The starting design is a 93-residue minibinder that rests a strand and two helices against its target, a polyketide cyclase/dehydrase and lipid transport protein from the Terrabacteria group.

Starting binder: DPNVNYVAIIELDGGLEASLYVDGDRLFIVAKDGTRYDLEGFDLEPTQLLSRFAKAWNNPELKEEYESETDEFLDIIIDLLEEIIERVKEILQ

Target: MRTKTDIRFTVDAGPAHVLDVLAAIELLPEWSMYRDARVATRYENGRPRRVYVTADVLGSSDLQVLEYEWTDNRSSWQVVDSSRGIGGGGWFEVAEDPAGTRVWYHTELQSGLPLPGLLMKRTVQRWHETVAQNFVEFAESYPENEKFPSL

Modelled complex:
Amino acid sequence: MRTKTDIRFTVDAGPAHVLDVLAAIELLPEWSMYRDARVATRYENGRPRRVYVTADVLGSSDLQVLEYEWTDNRSSWQVVDSSRGIGGGGWFEVAEDPAGTRVWYHTELQSGLPLPGLLMKRTVQRWHETVAQNFVEFAESYPENEKFPSL
Amino acid sequence: DPNVNYVAIIELDGGLEASLYVDGDRLFIVAKDGTRYDLEGFDLEPTQLLSRFAKAWNNPELKEEYESETDEFLDIIIDLLEEIIERVKEILQ
């Protein structure tokens, strides 16, 4: 089953700051659904490429390998390996806005989880709404002049 | 039993799992080894809503007409399921 979400929100910080927060992979547990996160490989410009994460999915852990791609206005990832066979990916796309940054948060989940499709769709939507709220709070509270953890 | 409805399988770390059932206003799980655990202390109205949803889920004709299609009712069921998962962790882990 494939489930898609689209959530749009604004962050009171510049687009470069938003992308830098997203690139701080070791900080994913502070705002996302991932319990552990670390960078396995990087592009020559220092942006994360392959990332190992642990996600909690309906009471159990999933060990995932994510592959990231970056543009001037987008951070995107794809699940390239999963211990529980979960697939998908997503992106954060940023644009300048008078109030800071306008963000389009898109996700796709491919899973064989044994919930009714309507219930599963609502569950996934709620997860990502919470992630988006947590991201806004984290990104707005994170000082722009503080160092991100080592890349 | 005609009043017992299967809800879902709950899979936990360490290969632990349980099947969740609802019987009107009663919740129980059956672990992989067949042991039944009755779940106590859950709110009545959410449990009854889950019972109606589970009945409708097992009958394709009812799925399109049942009240659980609204976000509000789905949220009540999801909140209950999240609480049930935490209780099952306490029981099995």

The binder's first strand meets target Gly59 through Ser61, Arg84 and Pro114. Its first helix covers target Pro116 and Leu119, while its third sets hydrophobic and acidic side chains against the target helix bearing Leu119, Arg122 and Arg126. All structures and binding effects here are computed, and none has been tested experimentally. Each round mutates the template, the best binder so far.

## Round 1

Do Ala8Leu and Asp13Phe weaken the interaction? No, predicted binding is essentially unaffected, and neither is kept. The first strand loses its hydrogen bonds to target Ser61 and salt bridge to Arg84. New contacts from binder Glu11 and Trp57 around target Pro114 may compensate.

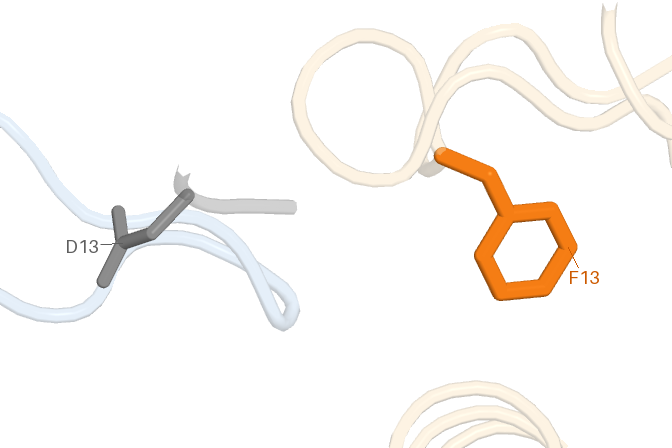
Asp13Phe, with the old binder overlaid on the new pose: old side chain gray, new orange, and target residues, blue elsewhere, too distant to draw. Dashes in these pictures mark polar contacts in a single prediction; the text counts only contacts that most of the models share.

## Round 2

How is binding affected by Ile85Val? Very negatively, in the prediction. Ile85, on the third helix, touches target Leu58, and the valine variant finds no reliable placement. Being one carbon smaller, valine may fall short of that leucine.

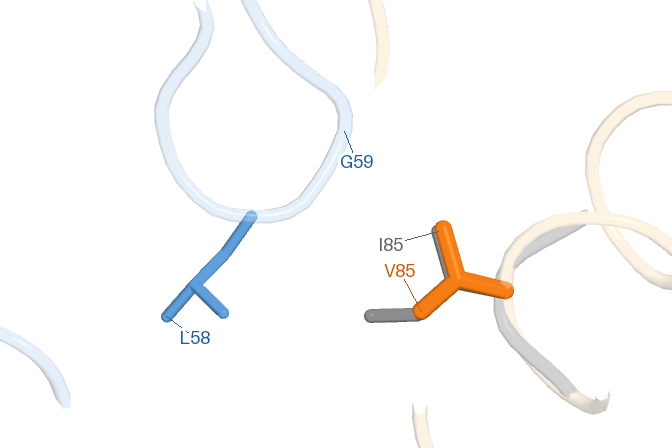
Ile85Val, overlaid on the earlier pose, with target Leu58 and Gly59.

## Round 3

Is the binder worse after Ile77Tyr and Glu82Ser? Yes, it is predicted to bind far worse. On the third helix, Ile77 meets target Leu119, while Glu82 grazes target Arg126 and Trp127. The variant has no dependable pose; tyrosine may crowd the interface, though either mutation could be responsible.

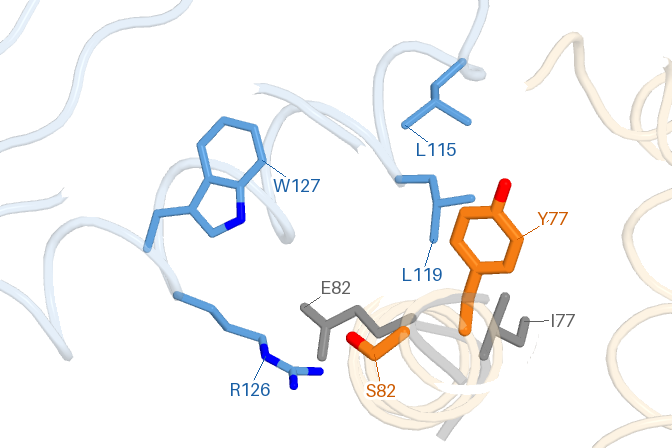
Ile77Tyr and Glu82Ser on the earlier pose, with target Leu115, Leu119, Arg126 and Trp127.

## Round 4

Is the Trp57Phe version a better binder than the template? No, they are predicted to be on par, and the template stays. Either ring rests against target Pro116 from the first helix, suggesting that tryptophan's extra bulk is unnecessary.

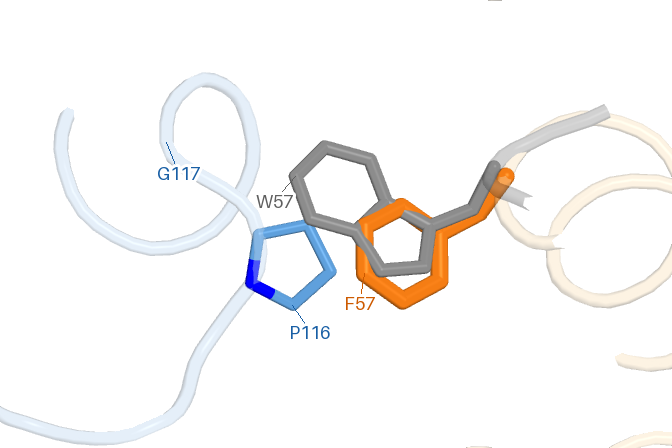
Trp57Phe beside target Pro116 and Gly117.

## Round 5

Do Ala8Phe and Trp57His weaken the interaction? No, the modelled interaction tightens greatly, and both enter the template. Where alanine only brushes target Pro114 and Leu115, Phe8 lies against both. His57 retains the contact with target Pro116, and binder Leu74 gains target Leu119. Covering the nonpolar loop with a ring plausibly helps, but the two mutations' effects cannot be separated.

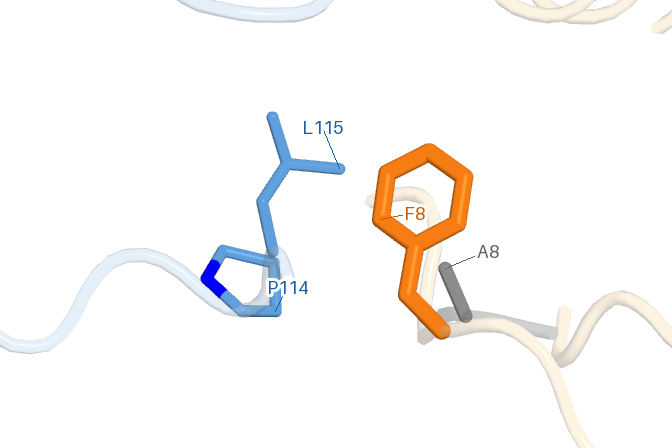
Ala8Phe beside target Pro114 and Leu115.

## Round 6

How do Glu11Asp and Asp13Glu affect binding? Negatively, the prediction says. Asp11 keeps the salt bridge to target Arg84 but loses a backbone hydrogen bond to Ser60. Glu13 trades hydrogen bonds with target Ser61 for a salt bridge to Arg35, landing near target Asp56, whose like charge may repel it.

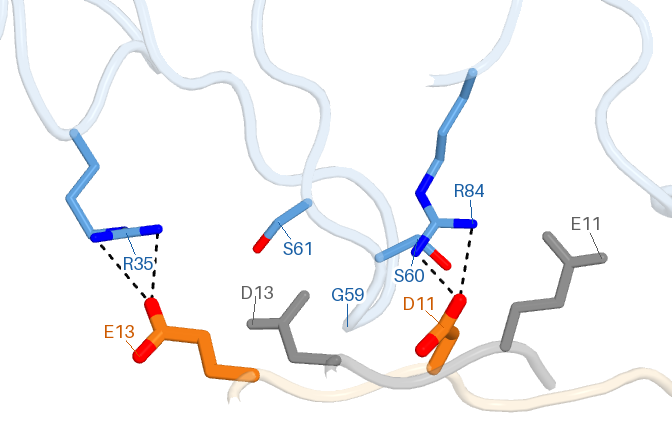
Glu11Asp and Asp13Glu with target Arg35, Ser60, Ser61 and Arg84.

## Round 7

Is the binder worse after Phe8Tyr and Leu12Ala? Yes, its computed binding is far worse. Tyr8 holds target Leu115 but loses Pro114, Ala12 scarcely reaches target Gly59, and binder Asp13 loses its bond to the target's Ser61 backbone. The added hydroxyl, the shortened side chain or both may unseat the strand.

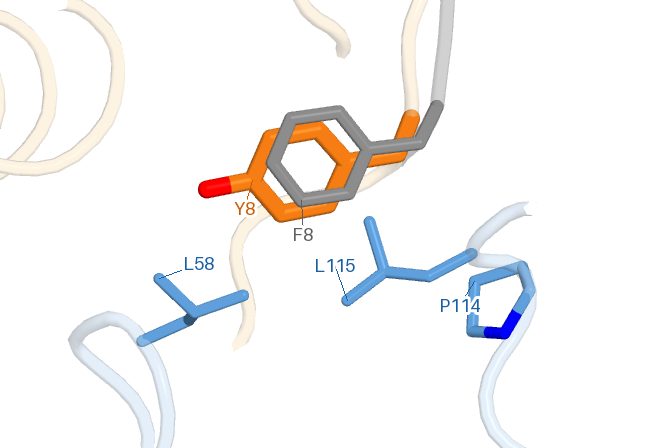
Phe8Tyr with target Leu58, Pro114 and Leu115.

## Round 8

Do Asp79Glu and Ile85Glu make a better binder? No, a far poorer one is predicted, with no trustworthy pose. In the template, Asp79 pairs with target Arg126 and Ile85 meets target Leu58. Placing a charge against leucine is probably costly, though lengthening Asp79 may also matter.

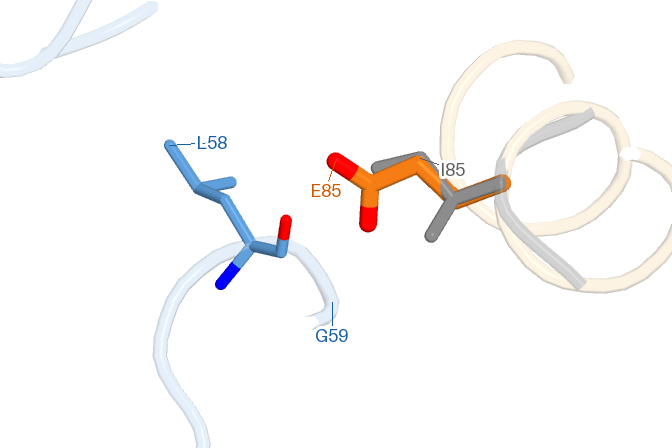
Ile85Glu on the earlier pose, with target Leu58 and Gly59.

## Round 9

Does Asp13Glu alone weaken the interaction? Yes, it greatly weakens predicted binding. Glutamate keeps aspartate's contact with target Ser60 and hydrogen bonds to Ser61, so the contacts do not explain the loss.

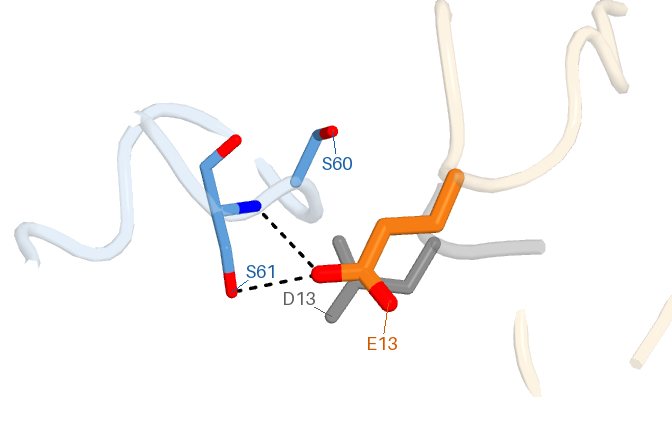
Asp13Glu beside target Ser60 and Ser61.

## Round 10

How is predicted binding affected by Glu11Ile? It isn't, really, and the template stays. Isoleucine gives up the salt bridge to target Arg84 and the backbone hydrogen bond to Ser60, merely skimming the surface. Those polar links apparently contribute little.

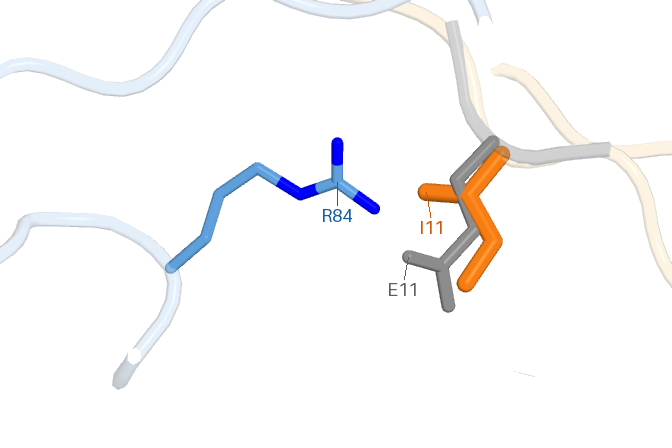
Glu11Ile with target Arg84.

## Round 11

Is the binder worse after Glu69Phe? No, it is expected to bind better, and Phe69 joins the template. Neither side chain at this loop position touches the target steadily. Binder Phe53 gains a contact with target Leu118, so the benefit may be indirect.

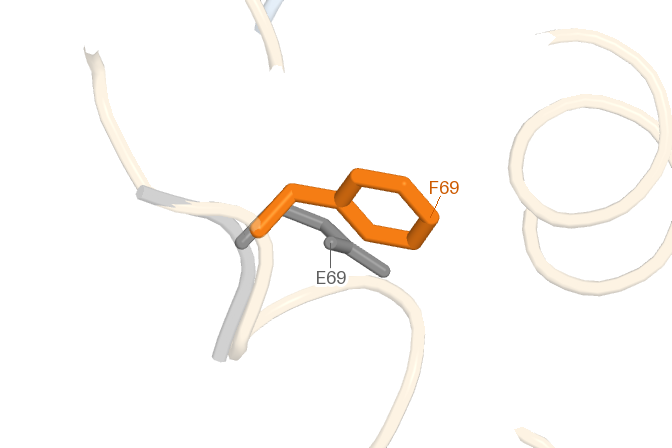
Glu69Phe, with no target residue near enough to draw.

## Round 12

Does the Asp13Phe version bind better than the template? No, it is a far poorer binder in the model. The ring cannot replace aspartate's hydrogen bonds to target Ser61, and binder Phe8 loses target Pro114. The same mutation is tolerated in round 1, perhaps because of Ala8Leu or the different template.

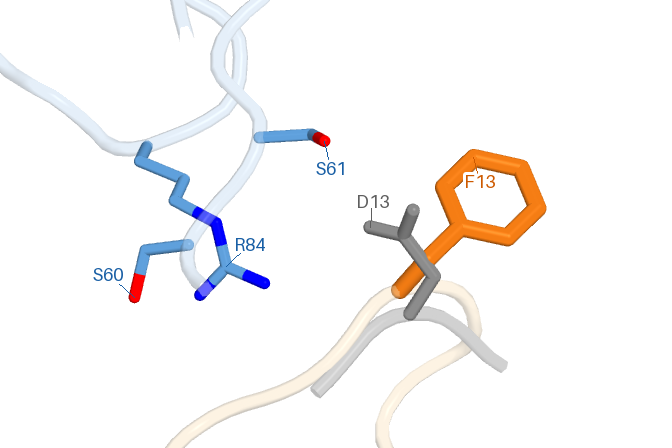
Asp13Phe with target Ser60, Ser61 and Arg84.

## Round 13

Does Asp75Tyr weaken the interaction? Yes, predicted binding falls sharply, and no convincing pose emerges. From the third helix, Asp75 forms salt bridges with target Arg122 and Arg126. A bulky, neutral tyrosine presumably cannot hold these positive charges.

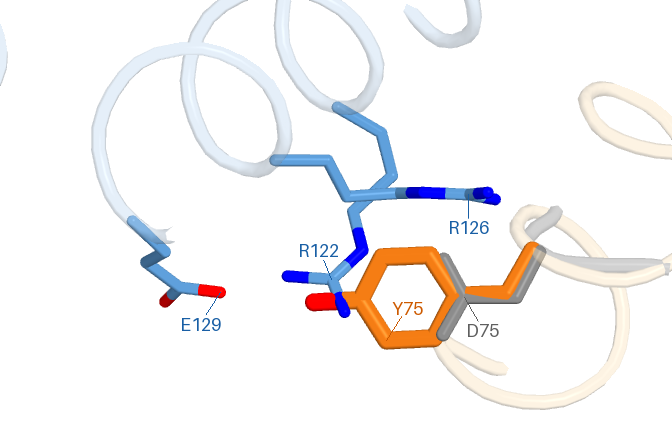
Asp75Tyr on the earlier pose, with target Arg122, Arg126 and Glu129.

## Round 14

How does Leu81Met affect binding? Hardly at all in the model, so leucine stays. Methionine reaches from the third helix to target Leu115, which leucine only grazes. Other binder residues lose contacts with target Pro114, Leu118 and Leu119, possibly cancelling the gain.

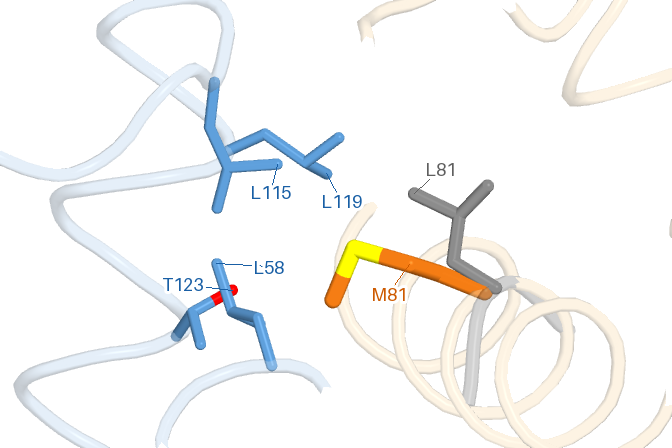
Leu81Met among target Leu58, Leu115, Leu119 and Thr123.

## Round 15

Is the binder worse after Leu74Met and Ile78Asp? Yes, it is predicted to bind far worse and cannot be placed reliably. Together, Leu74 and Ile78 cover target Leu118, Leu119, Arg122, Thr123 and Arg126. Burying aspartate there is plausibly costly despite the nearby arginines, although methionine may contribute.

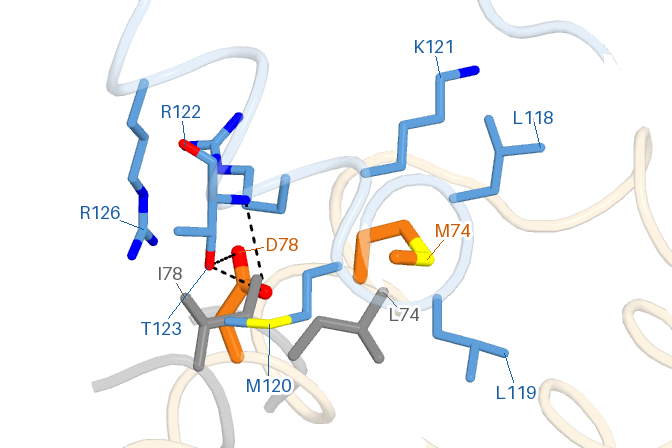
Leu74Met and Ile78Asp with target Leu118 through Thr123 and Arg126.

## Round 16

Is the Phe53His version a better binder? No, it is predicted to be poorer. On the first helix, Phe53 spans target Pro116, Leu118 and Leu119, whereas histidine keeps only Leu119. The smaller, more polar ring seems less suited to this greasy patch.

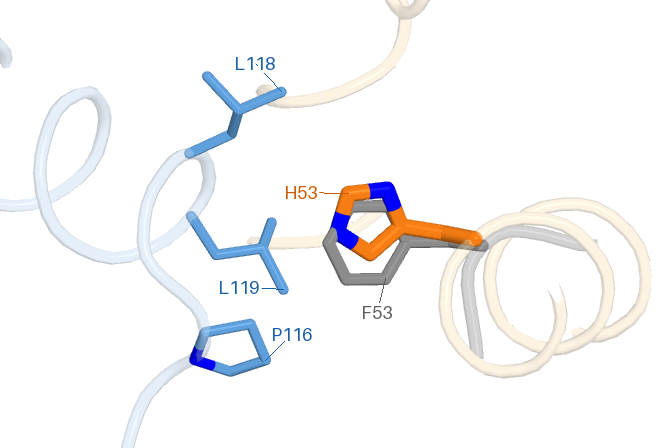
Phe53His beside target Pro116, Leu118 and Leu119.

## Round 17

Do Leu12Val and Asp75Glu weaken the interaction? Yes, the computed interaction is much weaker. Val12 almost loses touch with target Gly59. Glu75 keeps both salt bridges but loses its close fit and backbone hydrogen bond with target Arg126, and binder Asp71 loses its bridge to target Arg122. Shape may matter at either mutated position.

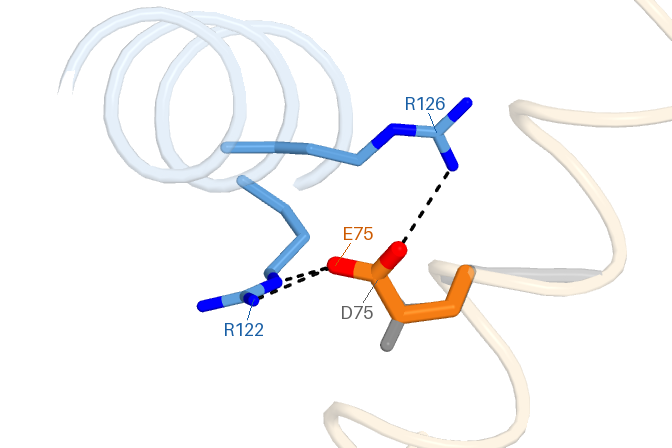
Asp75Glu with target Arg122 and Arg126.

## Round 18

How is binding affected by Leu12Lys and Asp75His? Very negatively, by prediction, with no credible pose. Lysine puts a charge where leucine meets target Gly59, and histidine removes the acid serving target Arg122 and Arg126. Either could account for the loss.

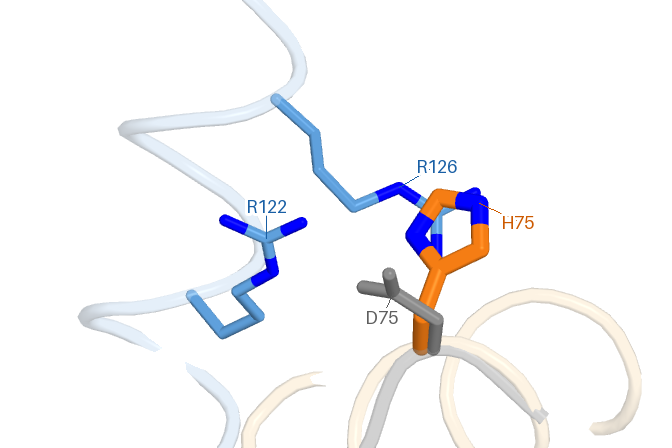
Asp75His on the earlier pose, with target Arg122 and Arg126.

## The resulting design

The best design carries Ala8Phe, Trp57His and Glu69Phe. It has a confidently modelled interface and is predicted to bind far better than the start.

Final binder: DPNVNYVFIIELDGGLEASLYVDGDRLFIVAKDGTRYDLEGFDLEPTQLLSRFAKAHNNPELKEEYESFTDEFLDIIIDLLEEIIERVKEILQ

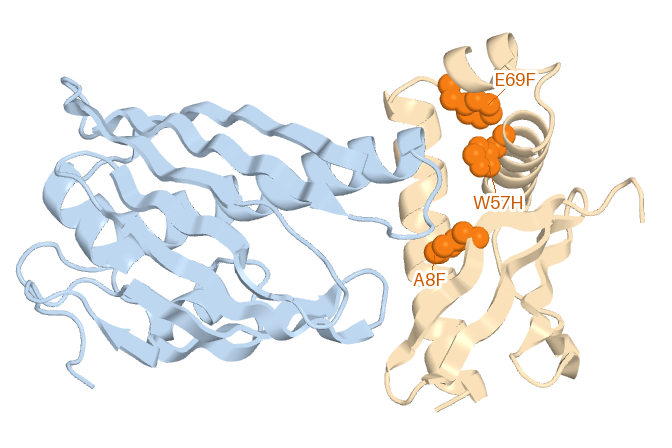
The final complex, with the target pale blue, the binder pale orange and the changed side chains as orange spheres.

The predictions favor nonpolar cover for the target stretch from Pro114 to Leu119, supplied by binder Phe8, Phe53, Leu74, Ile77 and Ile78, with Ile85 reaching target Leu58 and Leu12 against target Gly59. Several of these preferences rest on paired mutations. They also favor aspartate at binder position 13, facing target Ser61, and at 75, facing target Arg122 and Arg126. Binder positions 11, 57 and 81 tolerate some change, and phenylalanine at 69 appears to help indirectly.

The predictions argue against shrinking the hydrophobic anchors, making them polar or charged, and replacing either of those aspartates, even with glutamate.